# Tuning a minibinder against ribosomal protein S12

An arginine near the start of a helix is the landmark of this site, offering a positive charge, a long stem to pack against and exposed backbone beneath. It belongs to the target, 40S ribosomal protein S12 from Andropogonodae. The structures and binding effects described here are all computed, with no experiment behind them.

Target sequence: MDLMTALQLVMKKSSAHDGLVKGLREAAKAIEKHAAQLCVLAEDCDQPDYVKLVKALCAEHNVHLVTVPAAKTLGEWAGLCKIDSEGKARKVVGCSCVVVKDYGEESEGLNIVQEYVKSH

Starting binder, 90 residues: GEEEEEEEEELRELGPGFKDPQDRLLVLLYRLVMRSKSPREAAEKVIKRLRRFRRRHGDFDYDIRRIAIFIFRQRFGEEAEEVIDEVLRA

A model of the two together, with the target as the first chain:
């Protein structure tokens, strides 16, 4: 299982456990209150100050940071979309930052993500 | 006026990916503080921007001020303390 698939699984399980917060303001709040287990940041964010602020918050509060290629992918994984009758995501709203507050259930995906953040 | 033109330019620089105006505010505050050479200069700019935001969008989350304070401390260290109370009151 690769890292991106593992991360998607982790976010799915966290979302089911009401452990996912989305967007900069909610992410910053969770990080500052020491509620964040993981921060996920989209690489295609073209606002350097956005990226710098998120990184500074994570560094100050010792929150692990993982990046994904695209804000639309992150938005879809965070449920910022509509699912059609074929099970495909539609009207996806991009999301540049998501925080996991609670991983929910343990999984192979969680082990992979945790191993990655420990070594990077 | 000048305030409207300045705000329009700031929004254009941030792009269409920021739907929540409070998210855009946080990024603008970070930029303002990091570009400032002193806590006093930064506080004057930040307080002006916070007041403009309130006039245009109404109240904002109390956590915005806490994150602003974090940004001040990130930039200026202990010197940030000379302006913290003013930022909290804006």
């Amino acid at each position: 299982m690769d890292l991106m698939t593992a991360l998607q699984l982790v976010m799915k399980k966290s979302s089911a456990h009401d452990g996912l917060v989305k967007g900069l303001r909610e992410a910053a709040k969770a990080i500052e209150k020491h509620a964040a287990q993981l921060c996920v940041l989209a690489e295609d964010c073209d606002q350097p100050d956005y990226v710098k602020l998120v990184k500074a918050l994570c560094a100050e509060h010792n929150v692990h940071l993982v990046t994904v290629p695209a804000a639309k992918t992150l938005g879809e994984w965070a449920g910022l979309c509509k699912i059609d009758s074929e099970g495909k995501a539609r009207k996806v709203v991009g999301c540049s930052c998501v925080v996991v507050k609670d991983y929910g259930e343990e999984s192979e995906g969680l082990n992979i993500v945790q191993e990655y953040v420990k070594s990077h | 006026g000048e305030e409207e033109e300045e705000e329009e330019e700031e929004l254009r620089e941030l792009g269409p990916g920021f739907k929540d105006p409070q998210d855009r505010l946080l990024v603008l505050l970070y930029r303002l503080v990091m570009r400032s050479k002193s806590p006093r200069e930064a506080a004057e700019k930040v307080i002006k921007r916070l007041r403009r935001f309130r006039r245009r969008h109404g109240d904002f989350d109390y956590d915005i001020r806490r994150i602003a304070i974090f940004i001040f401390r990130q930039r200026f260290g202990e010197e940030a303390e000379e302006v913290i109370d003013e930022v909290l009151r804006a």

Each variant mutates the template, meaning the best binder so far.

## Leu26Asp and Ile64Asp

Binder Leu26 rests against target Leu24 and the landmark Arg25, which binder Ile64 only grazes. The modelled interaction gets much weaker. No reliable binding pose emerges, perhaps because burying a carboxylate costs more than the nearby arginine repays.

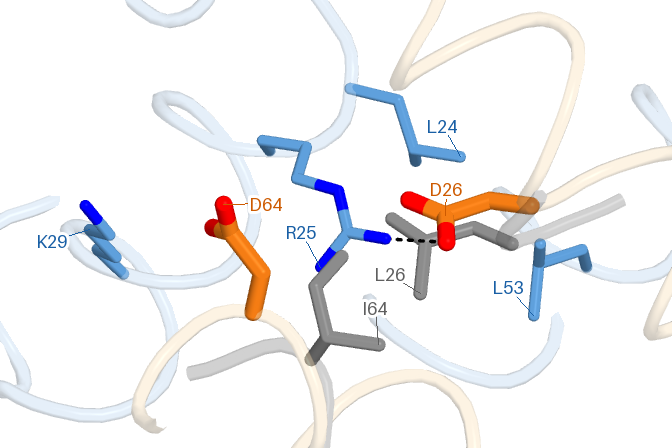
Leu26Asp and Ile64Asp, with old side chains gray, new ones orange, and target Leu24, Arg25, Lys29 and Leu53 blue. In every panel, a dashed line is a polar contact in that particular model; only those that persist from model to model count as bonds in the text.

## Val27Ala and Asp63Glu

Val27 touches target Asp49 and Tyr50, while Asp63 lies against target Lys29. The predicted loss is large. Glu63 keeps its contact, but Ala27 leaves Tyr50 and scarcely reaches Asp49, so lost packing is the likelier cause.

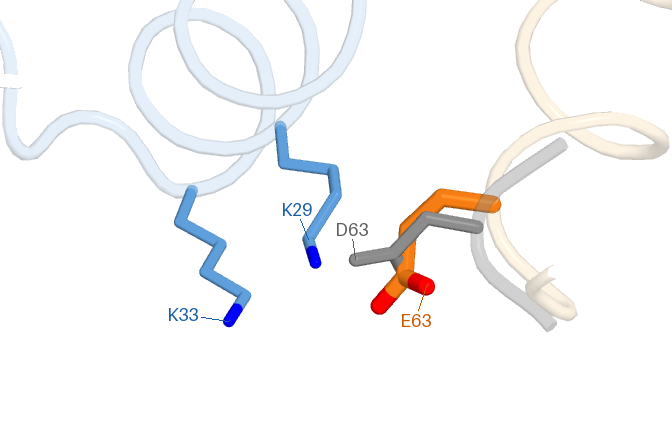
Asp63Glu beside target Lys29 and Lys33.

## Leu26Met and Ile67Trp

Leu26 covers target Leu24 and Arg25, and Ile67 sits on target Ala28. This pair is predicted to destabilize the complex severely. The binder cannot be placed with confidence; tryptophan may be too bulky for the space over that alanine.

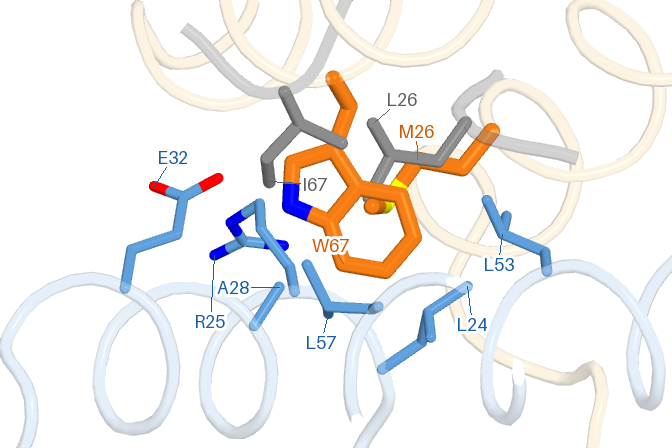
Ile67Trp and Leu26Met near target Leu24, Arg25 and Ala28.

## Tyr30Phe and Phe70Arg

Tyr30 lies across target Asp49, Lys52 and Leu53, and Phe70 across target Leu53, Ala56, Leu57 and Glu60. Computed binding goes down sharply. Phe30 keeps the same partners, whereas Arg70 trades its packing for salt bridges to target Glu32 and Glu60. Such charge pairs probably cannot replace a ring on a hydrophobic patch.

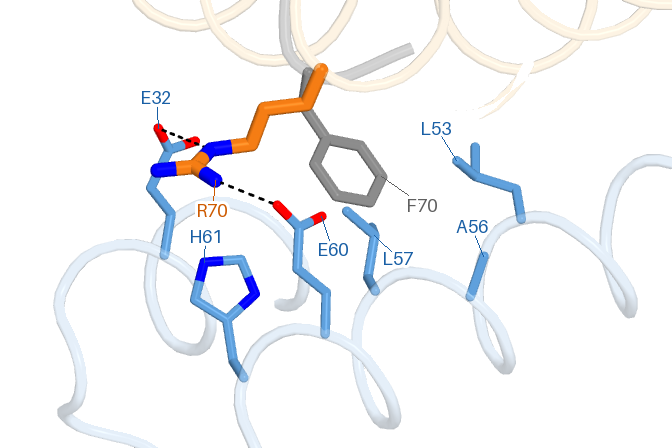
Phe70Arg among target Glu32, Leu53, Leu57 and Glu60.

## Val27Ile and Arg31Glu

Val27 meets target Asp49 and Tyr50, and Arg31 forms a salt bridge with that same aspartate. A large predicted loss follows. Ile27 now touches target Leu24 and Tyr50, Glu31 sits close to Asp49, and binder Asp63 approaches target Glu32. Repulsion between acids is a plausible cause.

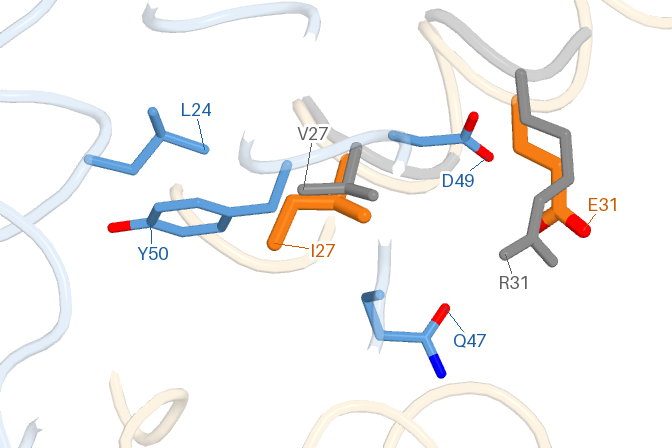
Val27Ile and Arg31Glu with target Leu24, Asp49 and Tyr50.

## Lys19Pro and Asp20Glu

In a binder loop, Lys19 has no lasting target contact, while Asp20 pairs with target Arg25. The modelled interaction gets weaker. Pro19 also stays clear, Glu20 only brushes the arginine, and binder Asp63 comes off target Lys29. The lost salt bridge or a stiffer loop could be responsible.

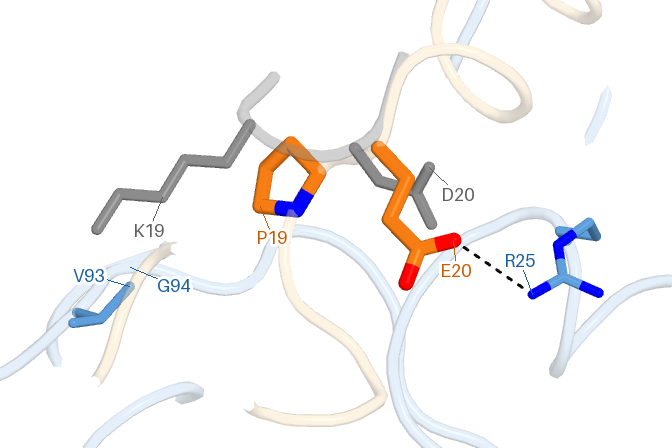
Asp20Glu and Lys19Pro with target Arg25, Val93 and Gly94.

## Val27Phe and Tyr30Leu

Both original residues touch target Asp49, with Val27 also reaching target Tyr50, and Tyr30 target Lys52 and Leu53. Computed binding falls steeply. The pose shifts: Phe27 meets target Gln47, binder Leu14 and Phe18 stop packing there, and Leu30 loses Lys52. The larger ring may push the binder out of register, at a cost that new contacts elsewhere do not cover.

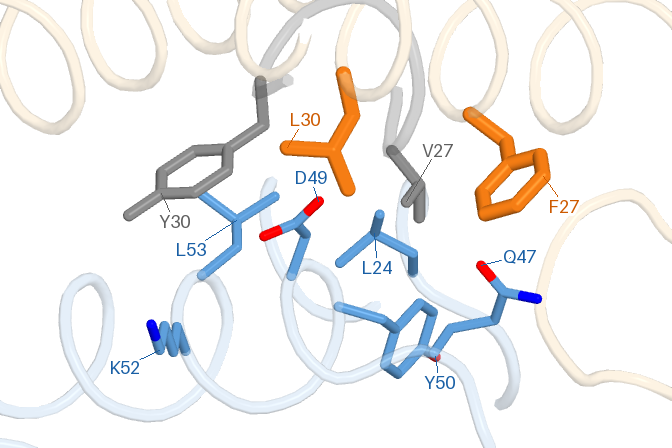
Tyr30Leu and Val27Phe near target Gln47, Asp49, Lys52 and Leu53.

## Asp23Met and Tyr30Trp

Asp23 hydrogen-bonds to the backbone of target Leu24 and Arg25, and Tyr30 spans target Asp49, Lys52 and Leu53. The mutations are predicted to destabilize the complex greatly, and no dependable pose remains. Aspartate suits the free backbone NH groups at a helix start, a role methionine probably cannot fill.

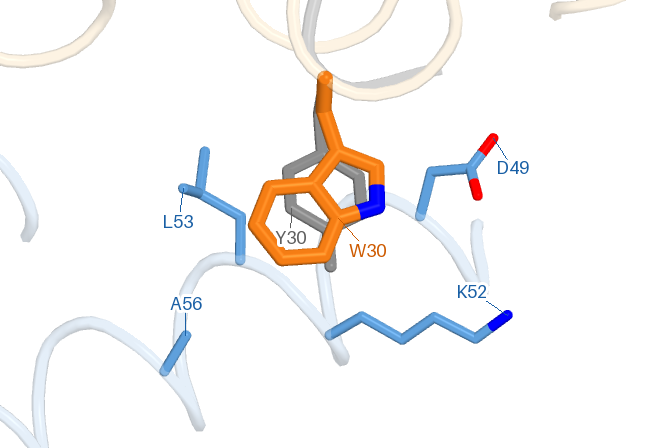
Tyr30Trp beside target Asp49, Lys52, Leu53 and Ala56.

## Asp23Met and Phe70Tyr

Here the backbone-binding Asp23 changes along with Phe70, which covers the patch around target Leu57. The predicted loss is again large. With the binder's placement uncertain, the missing aspartate is a suspect, though the added hydroxyl may contribute.

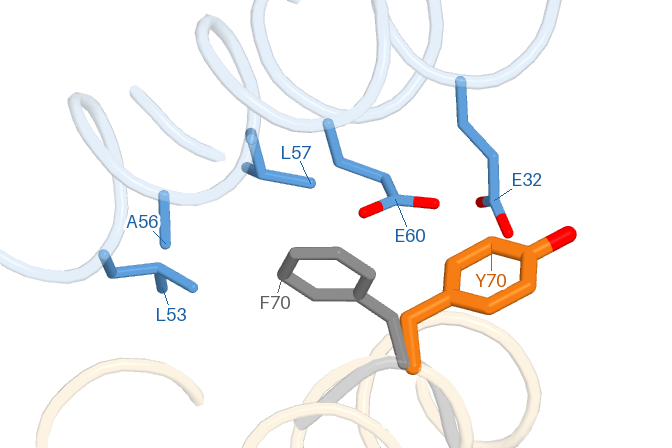
Phe70Tyr, laid onto the template's pose, near target Leu53, Ala56, Leu57 and Glu60.

## Glu13Ser and Val27Met

Glu13 makes a backbone hydrogen bond to target Gln47, and Val27 nestles against target Asp49 and Tyr50. Computed binding goes down. Ser13 preserves the bond, and Met27 keeps both partners while adding target Leu24, so the contacts do not explain the decline.

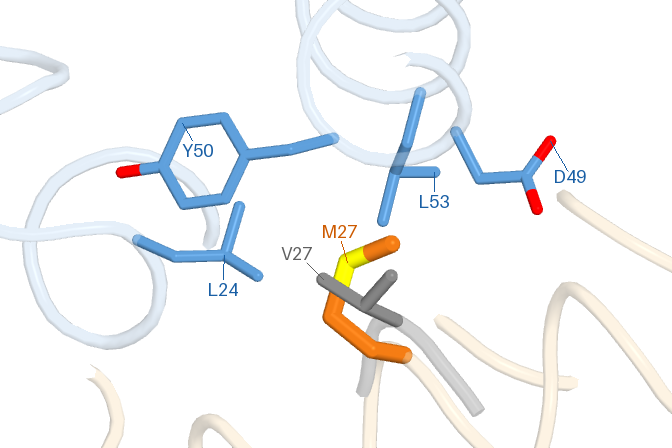
Val27Met among target Leu24, Asp49, Tyr50 and Leu53.

## Tyr30Arg and Asp61Trp

Tyr30 leans on target Asp49, Lys52 and Leu53; Asp61 forms a salt bridge with target Arg25, close to target Glu26. The modelled interaction becomes far weaker, with no trustworthy pose. Losing the ring, losing the salt bridge or putting arginine beside lysine could each matter.

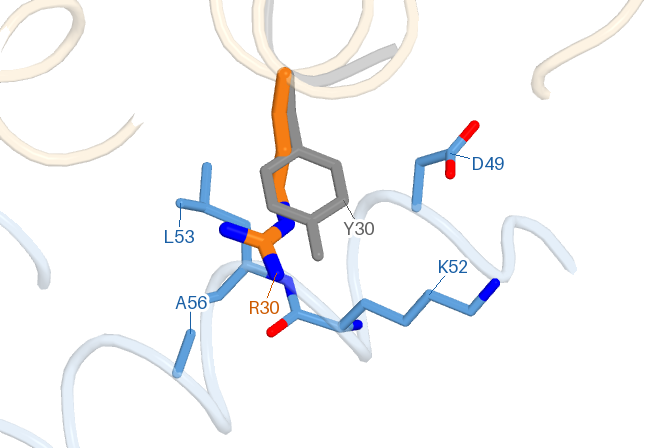
Tyr30Arg, laid onto the template's pose, with target Asp49, Lys52 and Leu53.

## Leu14Ala and Leu26Thr

Leu14 holds target Gln47 through packing and a backbone hydrogen bond, while Leu26 contacts target Leu24 and Arg25. The result is a heavy predicted loss. No clear pose forms, possibly because both replacements offer less hydrophobic surface.

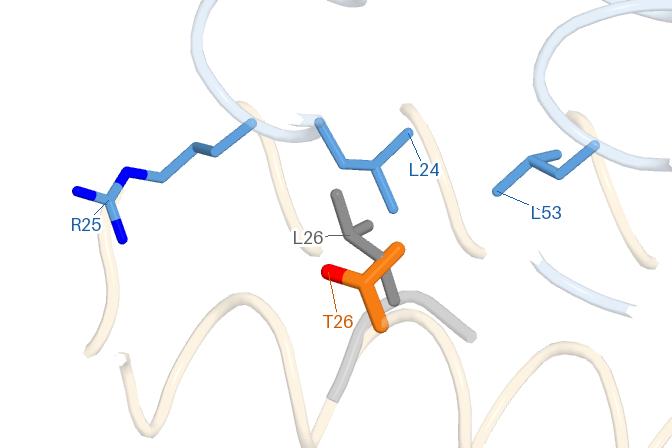
Leu26Thr beside target Leu24, Arg25 and Leu53.

## Phe18Val and Leu26Phe

Phe18 sits against target Gln47 and Tyr50, and Leu26 against target Leu24 and Arg25. Computed binding drops a long way, and the pose is unresolved. Every Leu26 replacement shares this fate, which suggests a close fit for leucine, although each comes with a second mutation.

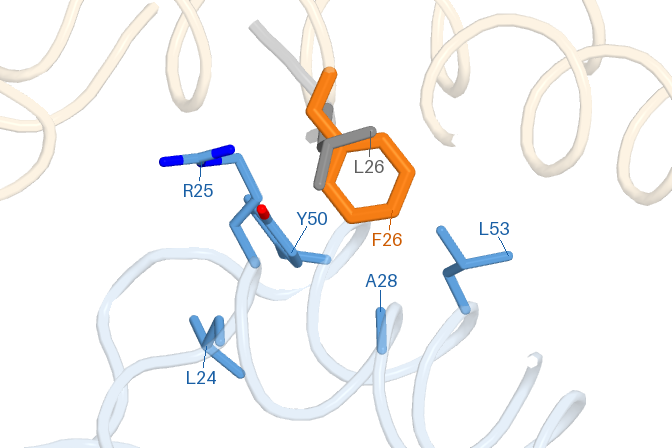
Leu26Phe among target Leu24, Arg25, Ala28 and Tyr50.

## Asp23Met and Phe70Glu

Asp23 grips the backbone of target Leu24 and Arg25, while Phe70 covers target Leu53, Ala56, Leu57 and Glu60. The pair is predicted to destabilize the complex. The binder docks differently, with Met23 on target Lys55 and Ala56 and Glu70 on target Tyr50, presumably because both original anchors are gone.

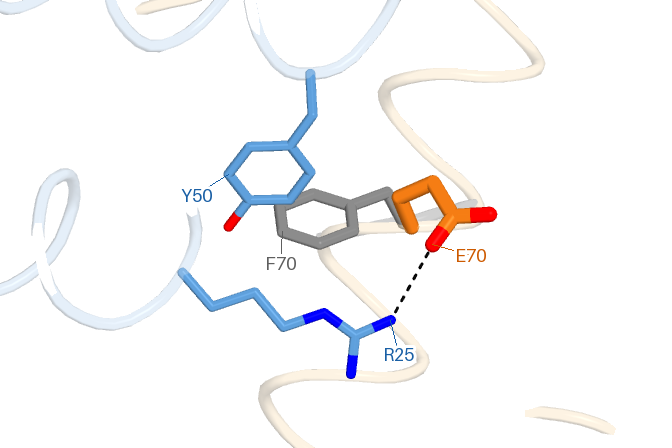
Phe70Glu, with the old binder laid onto the new pose, near target Arg25 and Tyr50.

## Arg31Gln and Gln74Tyr

Arg31 forms a salt bridge with target Asp49, and Gln74 just skims target Ala56. The modelled interaction gets stronger, and this variant becomes the template. Gln31 hydrogen-bonds to Asp49 and packs against it, while Tyr74 settles on Ala56. Binder Ile67 gains target Glu32, and binder Phe70 exchanges target Leu53 for His61. Broader packing may explain the gain, but neither mutation is tested alone.

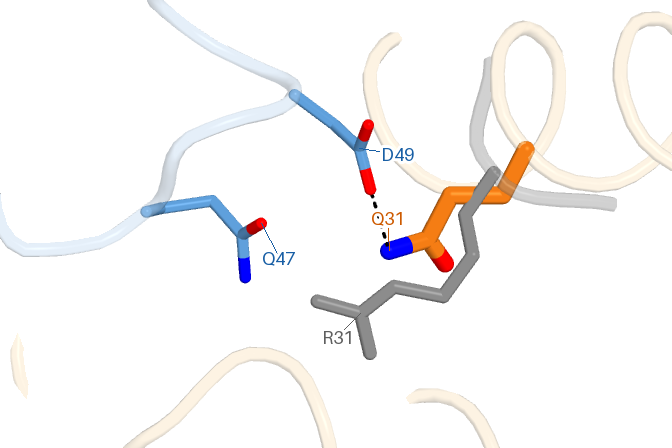
Arg31Gln beside target Gln47 and Asp49.

## Phe18Ile and Asp61Glu

Phe18 touches target Gln47 and Tyr50. In this template, Asp61 bridges to target Arg25 and Lys29, near target Glu26. Computed binding goes up, so both mutations join the template. Ile18 keeps the same partners, and Glu61 lies along Arg25, clear of Glu26. Less repulsion might help, but salt bridges vanish at binder positions 20, 61 and 63, so the contacts give no clear explanation.

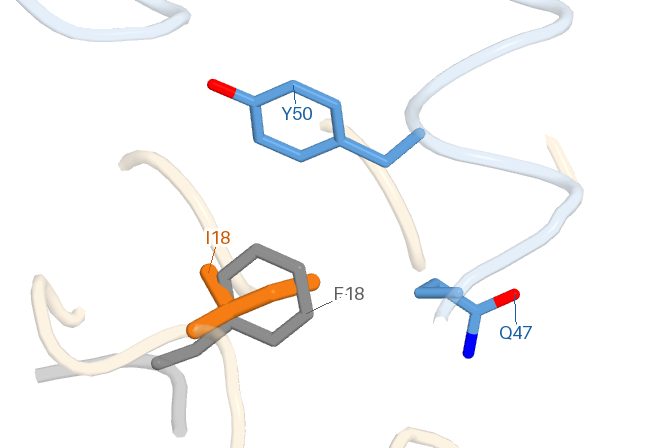
Phe18Ile beside target Gln47 and Tyr50.

## Asp23Leu and Gln31Glu

Asp23 bonds to the backbone of target Leu24 and Arg25, and Gln31 to target Asp49. The predicted loss is large, with no convincing pose. Leucine's side chain cannot accept hydrogen bonds, and glutamate likely repels Asp49.

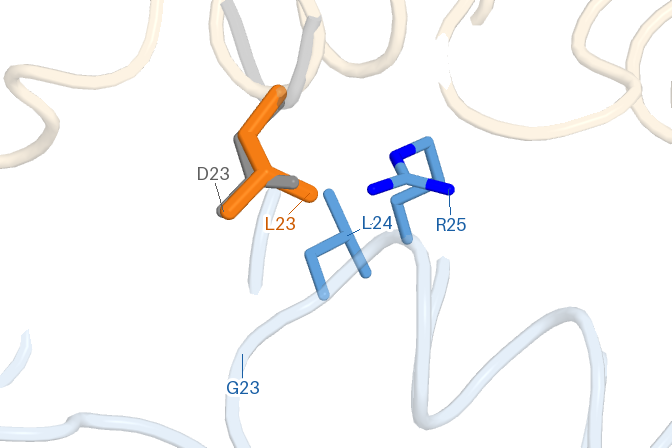
Asp23Leu, laid onto the template's pose, with target Gly23, Leu24 and Arg25.

## Gln22Met and Tyr74Ser

Gln22 hydrogen-bonds to target Arg25 and lies against it, while Tyr74 covers target Ala56 and Glu60. The modelled interaction weakens. Met22 retains only the packing, Ser74 makes no lasting contact, and binder Phe70 leaves target His61. Either the missing hydrogen bond or the missing ring could account for it.

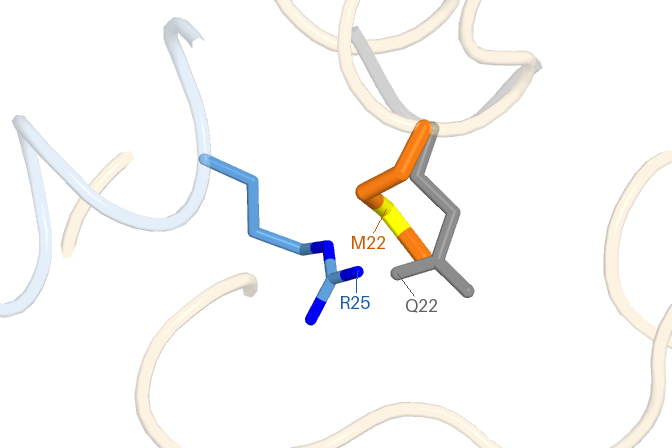
Gln22Met beside target Arg25.

## What this target wants from a binder

The best design carries Phe18Ile, Arg31Gln, Asp61Glu and Gln74Tyr, a large predicted gain over the start.

Final sequence: GEEEEEEEEELRELGPGIKDPQDRLLVLLYQLVMRSKSPREAAEKVIKRLRRFRRRHGDFEYDIRRIAIFIFRYRFGEEAEEVIDEVLRA

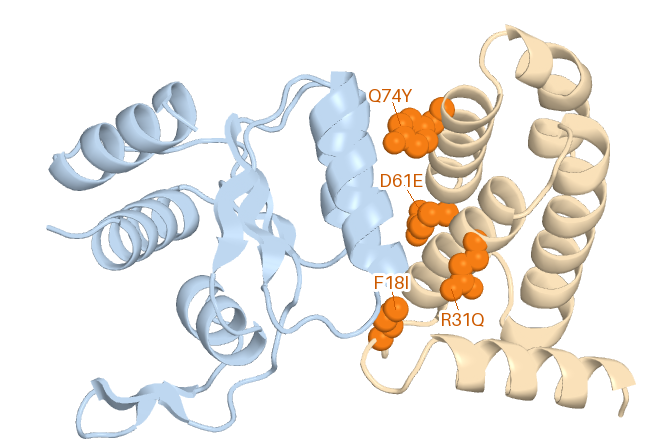
The final complex, with the target pale blue, the binder pale orange and the side chains that differ from the start as orange spheres.

Because the mutations come in pairs, preferences at single positions are inferences. Around target Leu24 and Arg25, the predictions favor an aspartate at binder position 23 to bond with the backbone, leucine at 26 for packing, and glutamine at 22 to engage the arginine.

Along target Gln47, Asp49 and Tyr50, they favor branched hydrophobic side chains, binder Ile18 and Val27, with a neutral hydrogen-bonding partner at 31. Over the target helix from Lys52 to His61, they favor aromatic rings at binder positions 30, 70 and 74.

The changes to avoid, going by the computed losses, are a hydrophobic residue at binder position 23, replacing Leu26, resizing Val27, a charge at 70, and an acid at 31 facing target Asp49.